Client: The target is a bacterial thioredoxin, with this sequence: MSNTVKVTDDTFKAEVLESDVPVIVDFWATWCGPCLQIAPILEELAGEYAGKVKIAKLDSDENPAITAAYGVVSIPTLNFYSGGELVKSIVGGRPKRILVEEIDALLS

My starting minibinder is: EDEFEGVDLEFLKLIARQQQRALEILNEEMQRFEERREGGDDDDDRDYDEYEYRELERRMRRLFRQRIRLIRLIRRRRRRRRRR

A model of the two together, with the target as the first chain:
């Protein structure tokens, strides 16, 4: 069982916008090497921050509506949501320590 | 246009609201970035902030164009549902 949550166009509202905790949405695709390289880091973080932040994964090829809604043109893109609102967007992969820094800022 | 194919009217309206909210947030982030640059402060340690600023601009332009297309689609769907 994965620590991250699969999210689609149909479930985005409930899983992200109506979430009780902040949510990080990973926009990715199966053909995207850098997306695959950060996936294990996101699994680690999802476990480490369980109950404090939700890390969601959205396949950008299968979910064009939400991908378009946020103007995602480069992947991976990590969108940070708090209280149902986008508060930060990071384009490209980052080392784990940078993501921890961003998550801690989101929670402070 | 195909990214919205098959999406019902209520979800299109949600998407339009989310695009408006995203534009507001990205604009606020660009304003914060410009305020840091206007401070004449070169001890800011985040070199990739310039990269992020350019990405914000690209995303805002794309969102703006897609929002216009989406609003036109919503209006078109409203006329069609009067009956058809």
């Amino acid at each position: 069982m994965s620590n991250t949550v699969k999210v689609t166009d149909d479930t985005f509202k409930a899983e992200v916008l109506e979430s009780d905790v902040p949510v990080i949405v990973d926009f990715w695709a199966t053909w995207c090497g850098p997306c695959l390289q950060i996936a294990p880091i996101l699994e680690e973080l999802a476990g480490e921050y369980a109950g404090k932040v939700k890390i969601a994964k959205l396949d950008s090829d299968e979910n064009p509506a939400i991908t378009a809604a946020y103007g995602v043109v480069s992947i991976p893109t990590l969108n940070f949501y708090s209280g149902g609102e986008l508060v930060k967007s990071i384009v490209g992969g980052r080392p784990k320590r940078i993501l921890v820094e961003e998550i801690d800022a989101l929670l402070s | 246009e195909d990214e919205f194919e098959g999406v019902d009217l209520e979800f299109l309206k949600l998407i339009a609201r989310q695009q408006q909210r995203a534009l507001e947030i990205l604009n606020e982030e660009m304003q914060r970035f410009e305020e840091r640059r206007e401070g004449g402060d070169d001890d800011d340690d985040r070199d990739y902030d310039e990269y992020e600023y350019r990405e914000l601009e690209r995303r805002m332009r794309r969102l703006f164009r897609q929002r216009i297309r989406l609003i036109r689609l919503i209006r078109r769907r409203r006329r069609r549902r009067r009956r058809r």

Which site are we discussing?

Consultant: A surface formed by the target's helix around Pro64 to Tyr70, the loop after it, and the strand from Glu85 to Val91, with Asp9, Lys13 and Leu17 on one flank and Arg94, Ile98 and Glu102 on another. All structures and outcomes here are computational predictions, not assay results. Each design is compared with the template, meaning the best design so far. We begin with the starting sequence, which the prediction cannot place reliably on the target.

Client: Might the L14D+Y51V variant be expected to bind the target more poorly?

Consultant: Yes, poorer binding is expected. Binder Leu14, in the first helix, becomes charged, and Tyr51, in the second, loses its ring. Neither design has a reliable pose, so contacts cannot explain the decline.

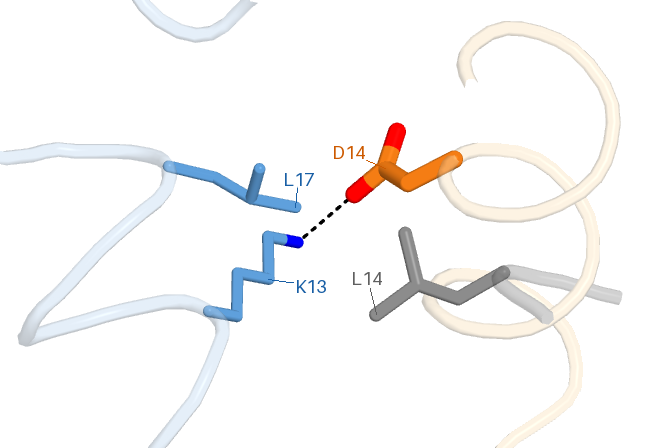
L14D near target Lys13 and Leu17, with the old side chain in gray, the new one in orange and target residues in blue. Here and below, any dashes link polar atoms that lie close in one sampled model; the description keeps to bonds found in a majority of the models.

Client: Evaluate E55L: better binder, worse binder, or equivalent?

Consultant: Equivalent, by prediction. The new leucine in the second helix rests against target Val91, a reasonable hydrophobic pairing, but brings no clear gain. The template stays.

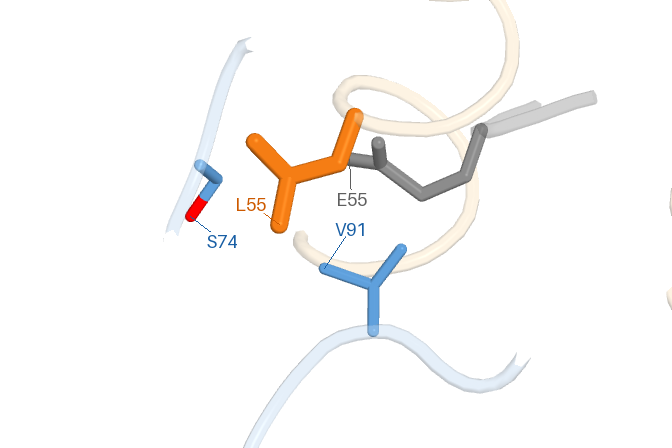
E55L with target Ser74 and Val91.

Client: What does I25A do to binding?

Consultant: It is predicted to weaken binding. Alanine removes most of a hydrophobic side chain from the first helix, but with both poses uncertain, I cannot point to a lost contact.

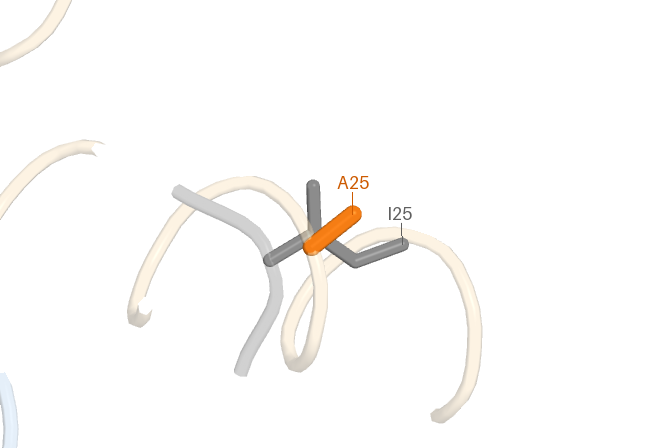
I25A, with the old binder overlaid on the new pose and no target residue near enough to show.

Client: If Q19N+L56H were made, would binding to the target suffer?

Consultant: No, predicted binding improves greatly, and this becomes the template. The binder now settles into a defined pose. Asn19, a shorter amide in the first helix, just grazes target Ala69, while His56 in the second makes no persistent contact. Such sparse contacts do not explain the gain, and neither substitution can take the credit alone.

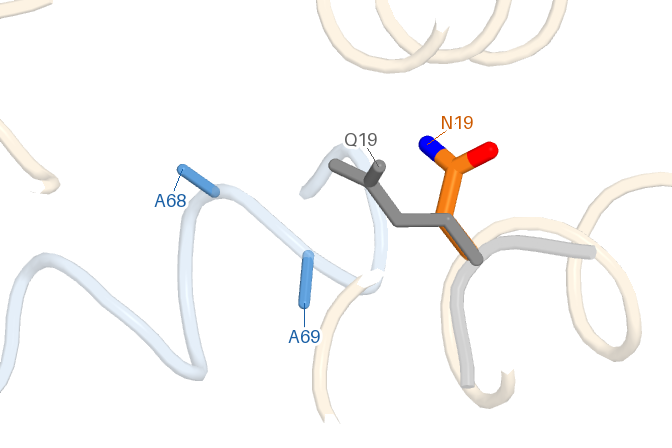
Q19N with target Ala68 and Ala69.

Client: Might E3A+F11Y be expected to bind more poorly?

Consultant: Yes, it should bind more poorly. In the template, binder Glu3, in the opening loop, lies against target Pro64 and Ala68, and Phe11, in the first helix, against Asp9 and Ile66. The variant adopts a different pose in which neither position holds a contact. Either substitution could be responsible.

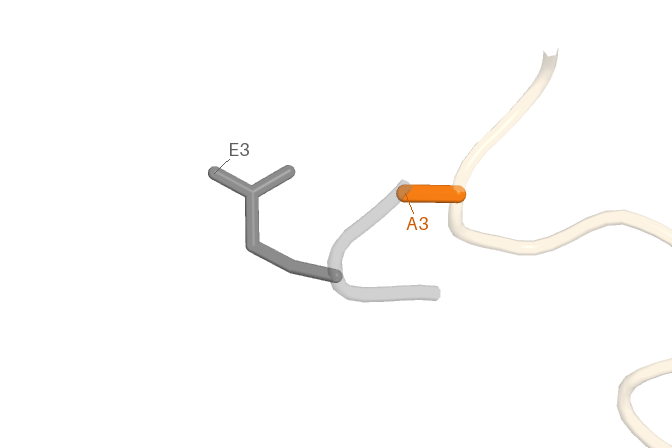
E3A, with the old binder overlaid on the new pose and no target residue within drawing range.

Client: How does E55S+L63F rate: better, worse, or equivalent?

Consultant: A far worse binder in the model, with no reliable pose. In the template's second helix, Glu55 hydrogen-bonds to target Ser74, and Leu63 packs against Tyr70 and Gly71. Serine may be too short to reach, or phenylalanine too bulky to fit so near the target backbone.

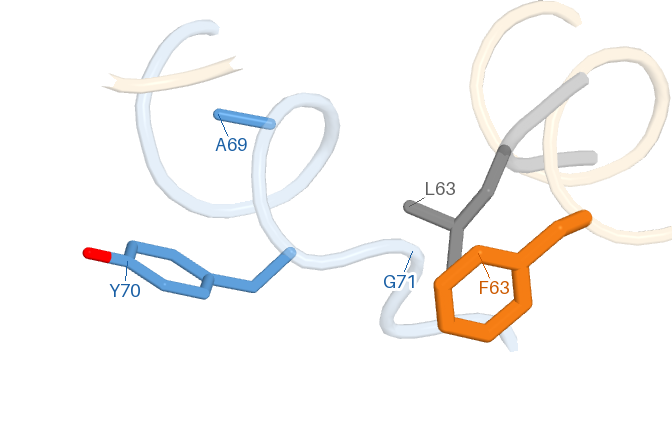
L63F with target Ala69, Tyr70 and Gly71.

Client: What does E29Q do to binding?

Consultant: It strengthens predicted binding, giving us a new template. Glu29, in the binder's first helix, only brushes target Lys88 and Ser89. Gln29 packs along Lys88 and hydrogen-bonds to the Ser89 backbone, and binder Ile25 now reaches Lys88 too. An amide can donate hydrogen bonds as well as accept them, which probably suits this strand better than a carboxylate, even beside a lysine.

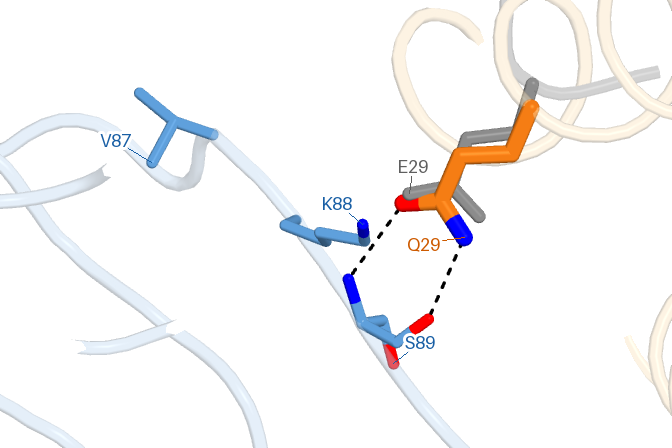
E29Q with target Val87, Lys88 and Ser89.

Client: If Q29T were made, would binding suffer?

Consultant: Yes, predicted binding suffers badly, and the pose becomes uncertain. Threonine is polar too, but probably too short to span Lys88 and reach the Ser89 backbone. Its branching near the backbone also makes it a poorer helix former.

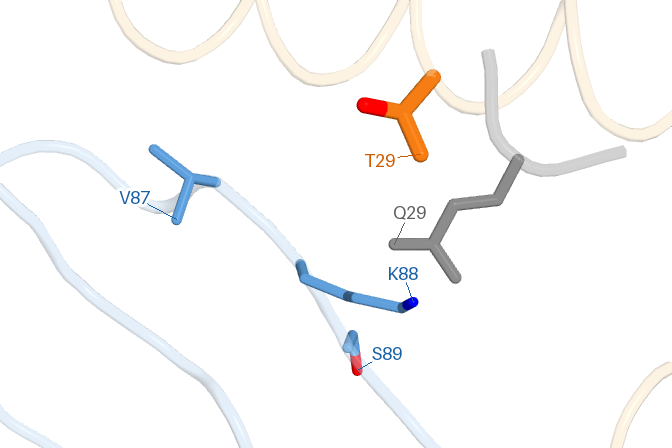
Q29T overlaid on the template's pose, with target Val87, Lys88 and Ser89.

Client: Might F11Y on its own be expected to bind more poorly?

Consultant: Yes, much poorer binding is expected, without a dependable pose. Tyrosine adds only a hydroxyl to the ring that sits against target Asp9 and Ile66. I infer that the spot lacks room for it, or buries it without a suitable partner.

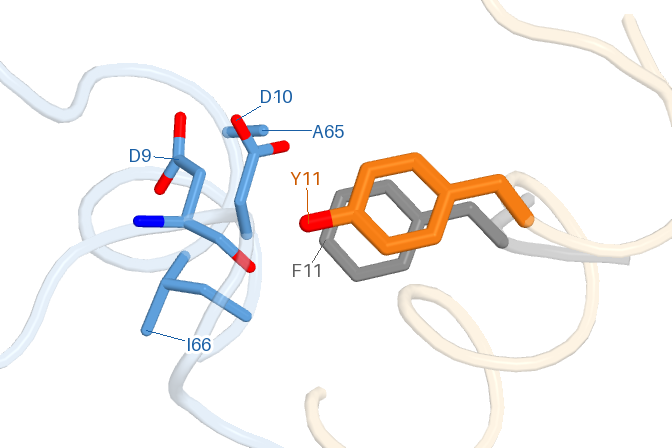
F11Y overlaid on the template's pose, with target Asp9, Asp10, Ala65 and Ile66.

Client: Evaluate L14K: better, worse, or equivalent?

Consultant: A far worse binder, as computed, and one that cannot be placed reliably. Binder Leu14 packs against target Lys13 and Leu17. Lysine would bring a positive charge next to Lys13 and offer Leu17 a poorer hydrophobic partner. The earlier decline with a pair containing L14D also fits a dislike of charge here.

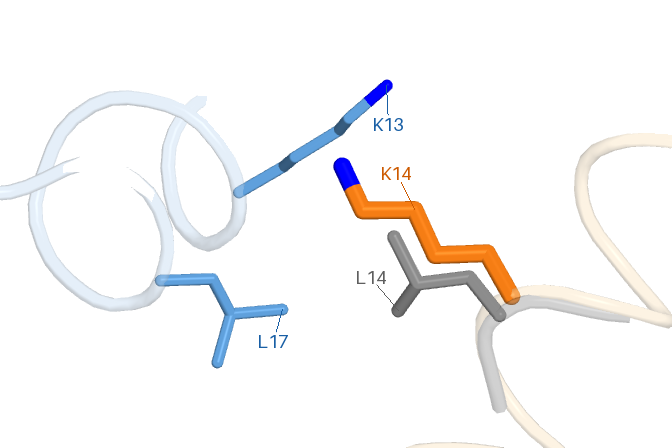
L14K overlaid on the template's pose, with target Lys13 and Leu17.

Client: What does Q29K+L63K do to binding?

Consultant: It sharply weakens predicted binding, leaving no settled pose. Lys29 may be repelled by target Lys88, while Lys63 puts a charge where leucine covers target Tyr70 and Gly71. Their effects cannot be separated.

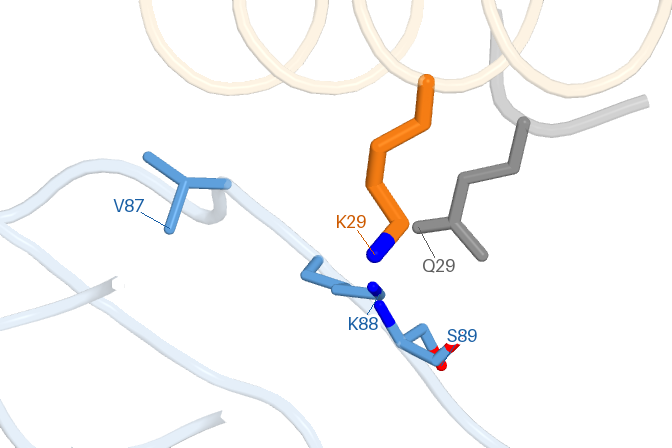
Q29K overlaid on the template's pose, with target Val87, Lys88 and Ser89.

Client: Would binding suffer with Q20E?

Consultant: No, it should actually improve, and this becomes the template. Position 20, in the first helix, has no lasting target contact as either residue. However, neighboring Asn19 gains a hydrogen bond to the backbone of target Ala69. The benefit seems indirect, perhaps through a small adjustment of the helix.

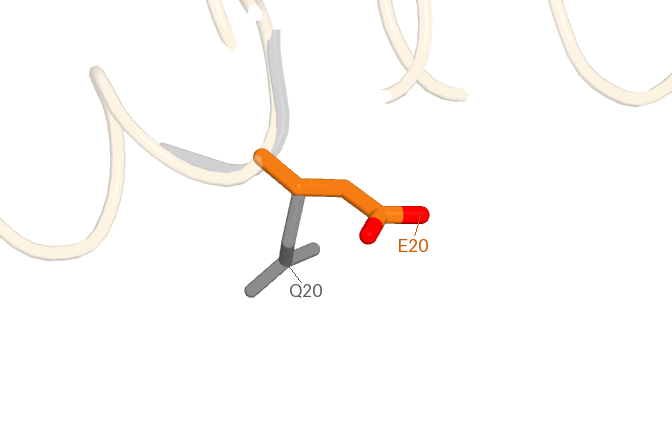
Q20E, with no target residue close enough to show.

Client: Might E52R+L63F be expected to bind more poorly?

Consultant: Yes, far more poorly by prediction, and the pose is no longer trustworthy. Binder Glu52, in the second helix, forms a salt bridge with target Arg94, so arginine would turn attraction into repulsion. Phe63 may also crowd Tyr70 and Gly71, which prevents blaming the charge reversal alone.

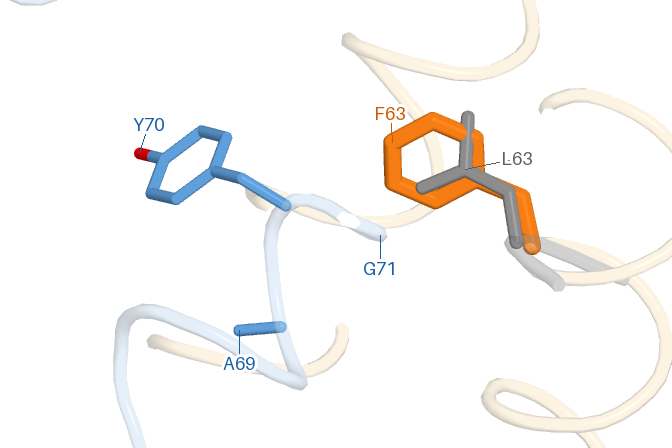
L63F with target Ala69, Tyr70 and Gly71.

Client: Is Q29Y+L63I better, worse, or equivalent?

Consultant: Far worse in predicted binding, with no clear pose. Tyrosine replaces the slender amide that bonds to the target's Ser89 backbone with a broad ring. Isoleucine keeps position 63 hydrophobic but branches differently, which might spoil the fit at Tyr70 and Gly71. Either or both could matter.

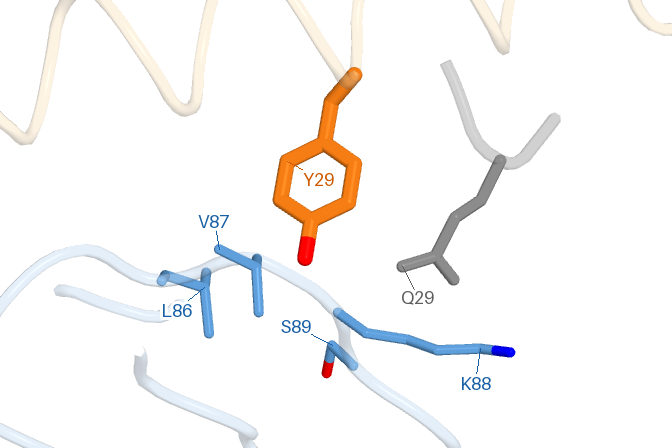
Q29Y overlaid on the template's pose, with target Leu86, Val87, Lys88 and Ser89.

Client: What does F11V+L63Y do to binding?

Consultant: It greatly weakens modelled binding, and the placement becomes uncertain. Valine may be too small to cover target Asp9 and Ile66, and tyrosine too large beside Tyr70 and Gly71. Together with F11Y, this suggests that position 11 needs a closely matched shape, although the pair cannot establish it.

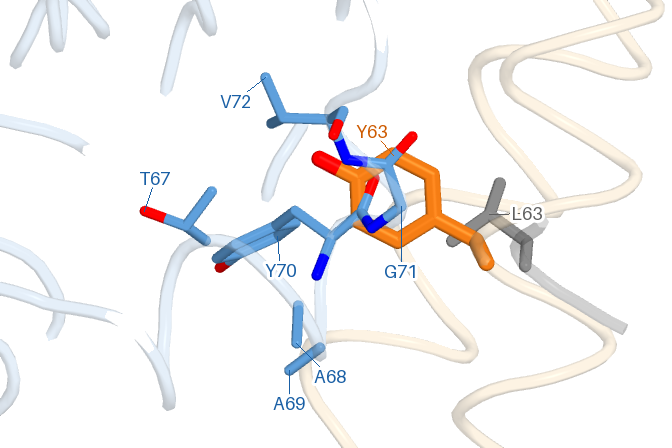
L63Y overlaid on the template's pose, with the target stretch from Thr67 to Val72.

Client: If L14Y+I25L were made, would binding suffer?

Consultant: Yes, it is predicted to suffer greatly. Both positions keep their target partners: Lys13 and Leu17 for Tyr14, and Leu86, Val87 and Lys88 for Leu25. But binder Phe11 loses Asp9 and Ile66, and binder Gln18 loses Leu17. The larger ring at 14 may lift that end of the helix, though Leu25 could contribute. A substitution can keep its own contacts while its neighbors lose theirs.

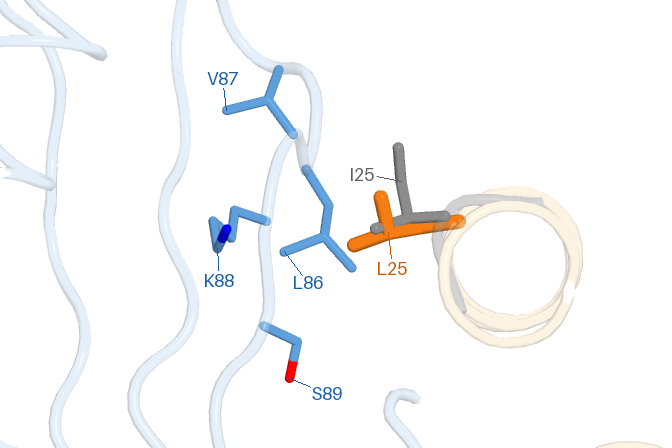
I25L with target Leu86, Val87, Lys88 and Ser89.

Client: Might Q18E be expected to bind more poorly?

Consultant: No; binding should be similar, so the template stays. Like glutamine, glutamate at this first-helix position packs against target Leu17 and Tyr70 and hydrogen-bonds to Tyr70. Both have the same reach and can accept a hydrogen bond, which apparently matters more here than charge.

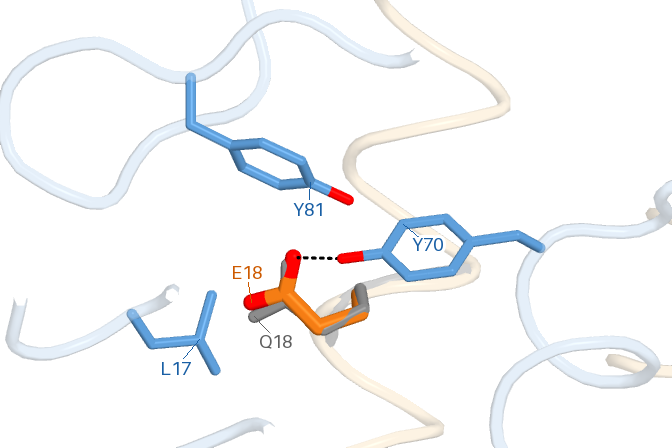
Q18E with target Leu17, Tyr70 and Tyr81.

Client: Evaluate I25V+R59V: better, worse, or equivalent?

Consultant: A better binder by prediction, and the new template. Val25 retains isoleucine's packing against target Leu86, Val87 and Lys88. In the second helix, Arg59's hydrogen bonds to the Tyr70 backbone and to Ser89 give way to Val59 packing against Gly71. Elsewhere, binder Asp47 meets Ile98, Glu52 bonds to the Val91 backbone, and Arg58 lies against Val73. Smaller side chains may let the binder sit closer, but neither substitution is tested alone.

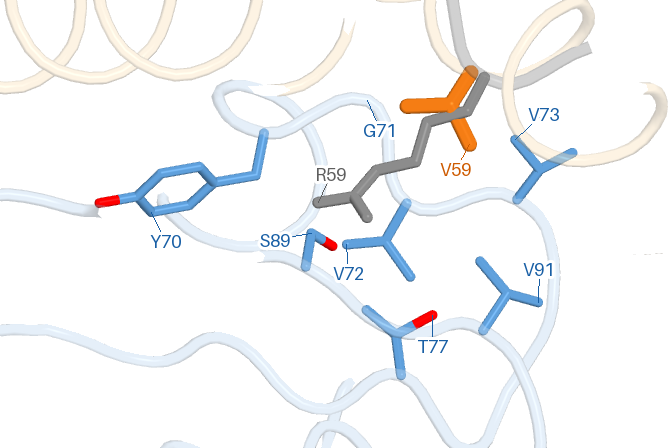
R59V with target Tyr70, Gly71, Val73, Ser89 and Val91 among the residues shown.

Client: Which design is best overall?

Consultant: That one, carrying Q19N+Q20E+I25V+E29Q+L56H+R59V. It has a confidently predicted interface and is expected to bind far better than the start. Its sequence is: EDEFEGVDLEFLKLIARQNERALEVLNEQMQRFEERREGGDDDDDRDYDEYEYREHERVMRRLFRQRIRLIRLIRRRRRRRRRR

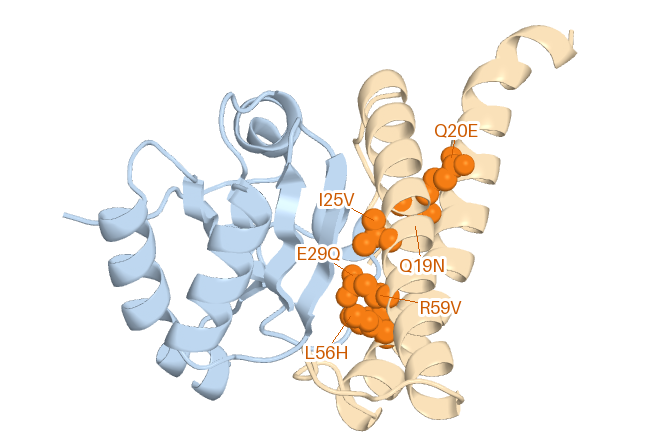
The final complex, with the target in pale blue, the binder in pale orange, and side chains that differ from the start as orange spheres.

Client: So what does this target want from a binder?

Consultant: The predictions favor close hydrophobic packing, held in place by polar side chains of the right length. On the binder's first helix, that means phenylalanine at 11 against target Asp9 and Ile66, leucine at 14 against Lys13 and Leu17, and valine or isoleucine at 25 against Leu86 to Lys88. Position 18 takes glutamine or glutamate to bond with Tyr70, while the amides of Asn19 and Gln29 sit where those residues can bond to the backbone at Ala69 and Ser89. Binder Arg21 also pairs with target Glu85, though that position is untested.

On the second helix, the favored design has compact hydrophobic side chains, Val59 and Leu63, over target Gly71, with Leu63 also covering Tyr70. Glu52 pairs with target Arg94, and Glu55 bonds to Ser74. Support for these is less direct: every design replacing Leu63 fares far worse, but each carries another substitution too.

The clearest things to avoid are tyrosine at 11, lysine at 14 and threonine at 29, each predicted to be very damaging alone. The paired substitutions also caution against rings at 14, 29 or 63, and against positive charges facing target Lys88 or Arg94.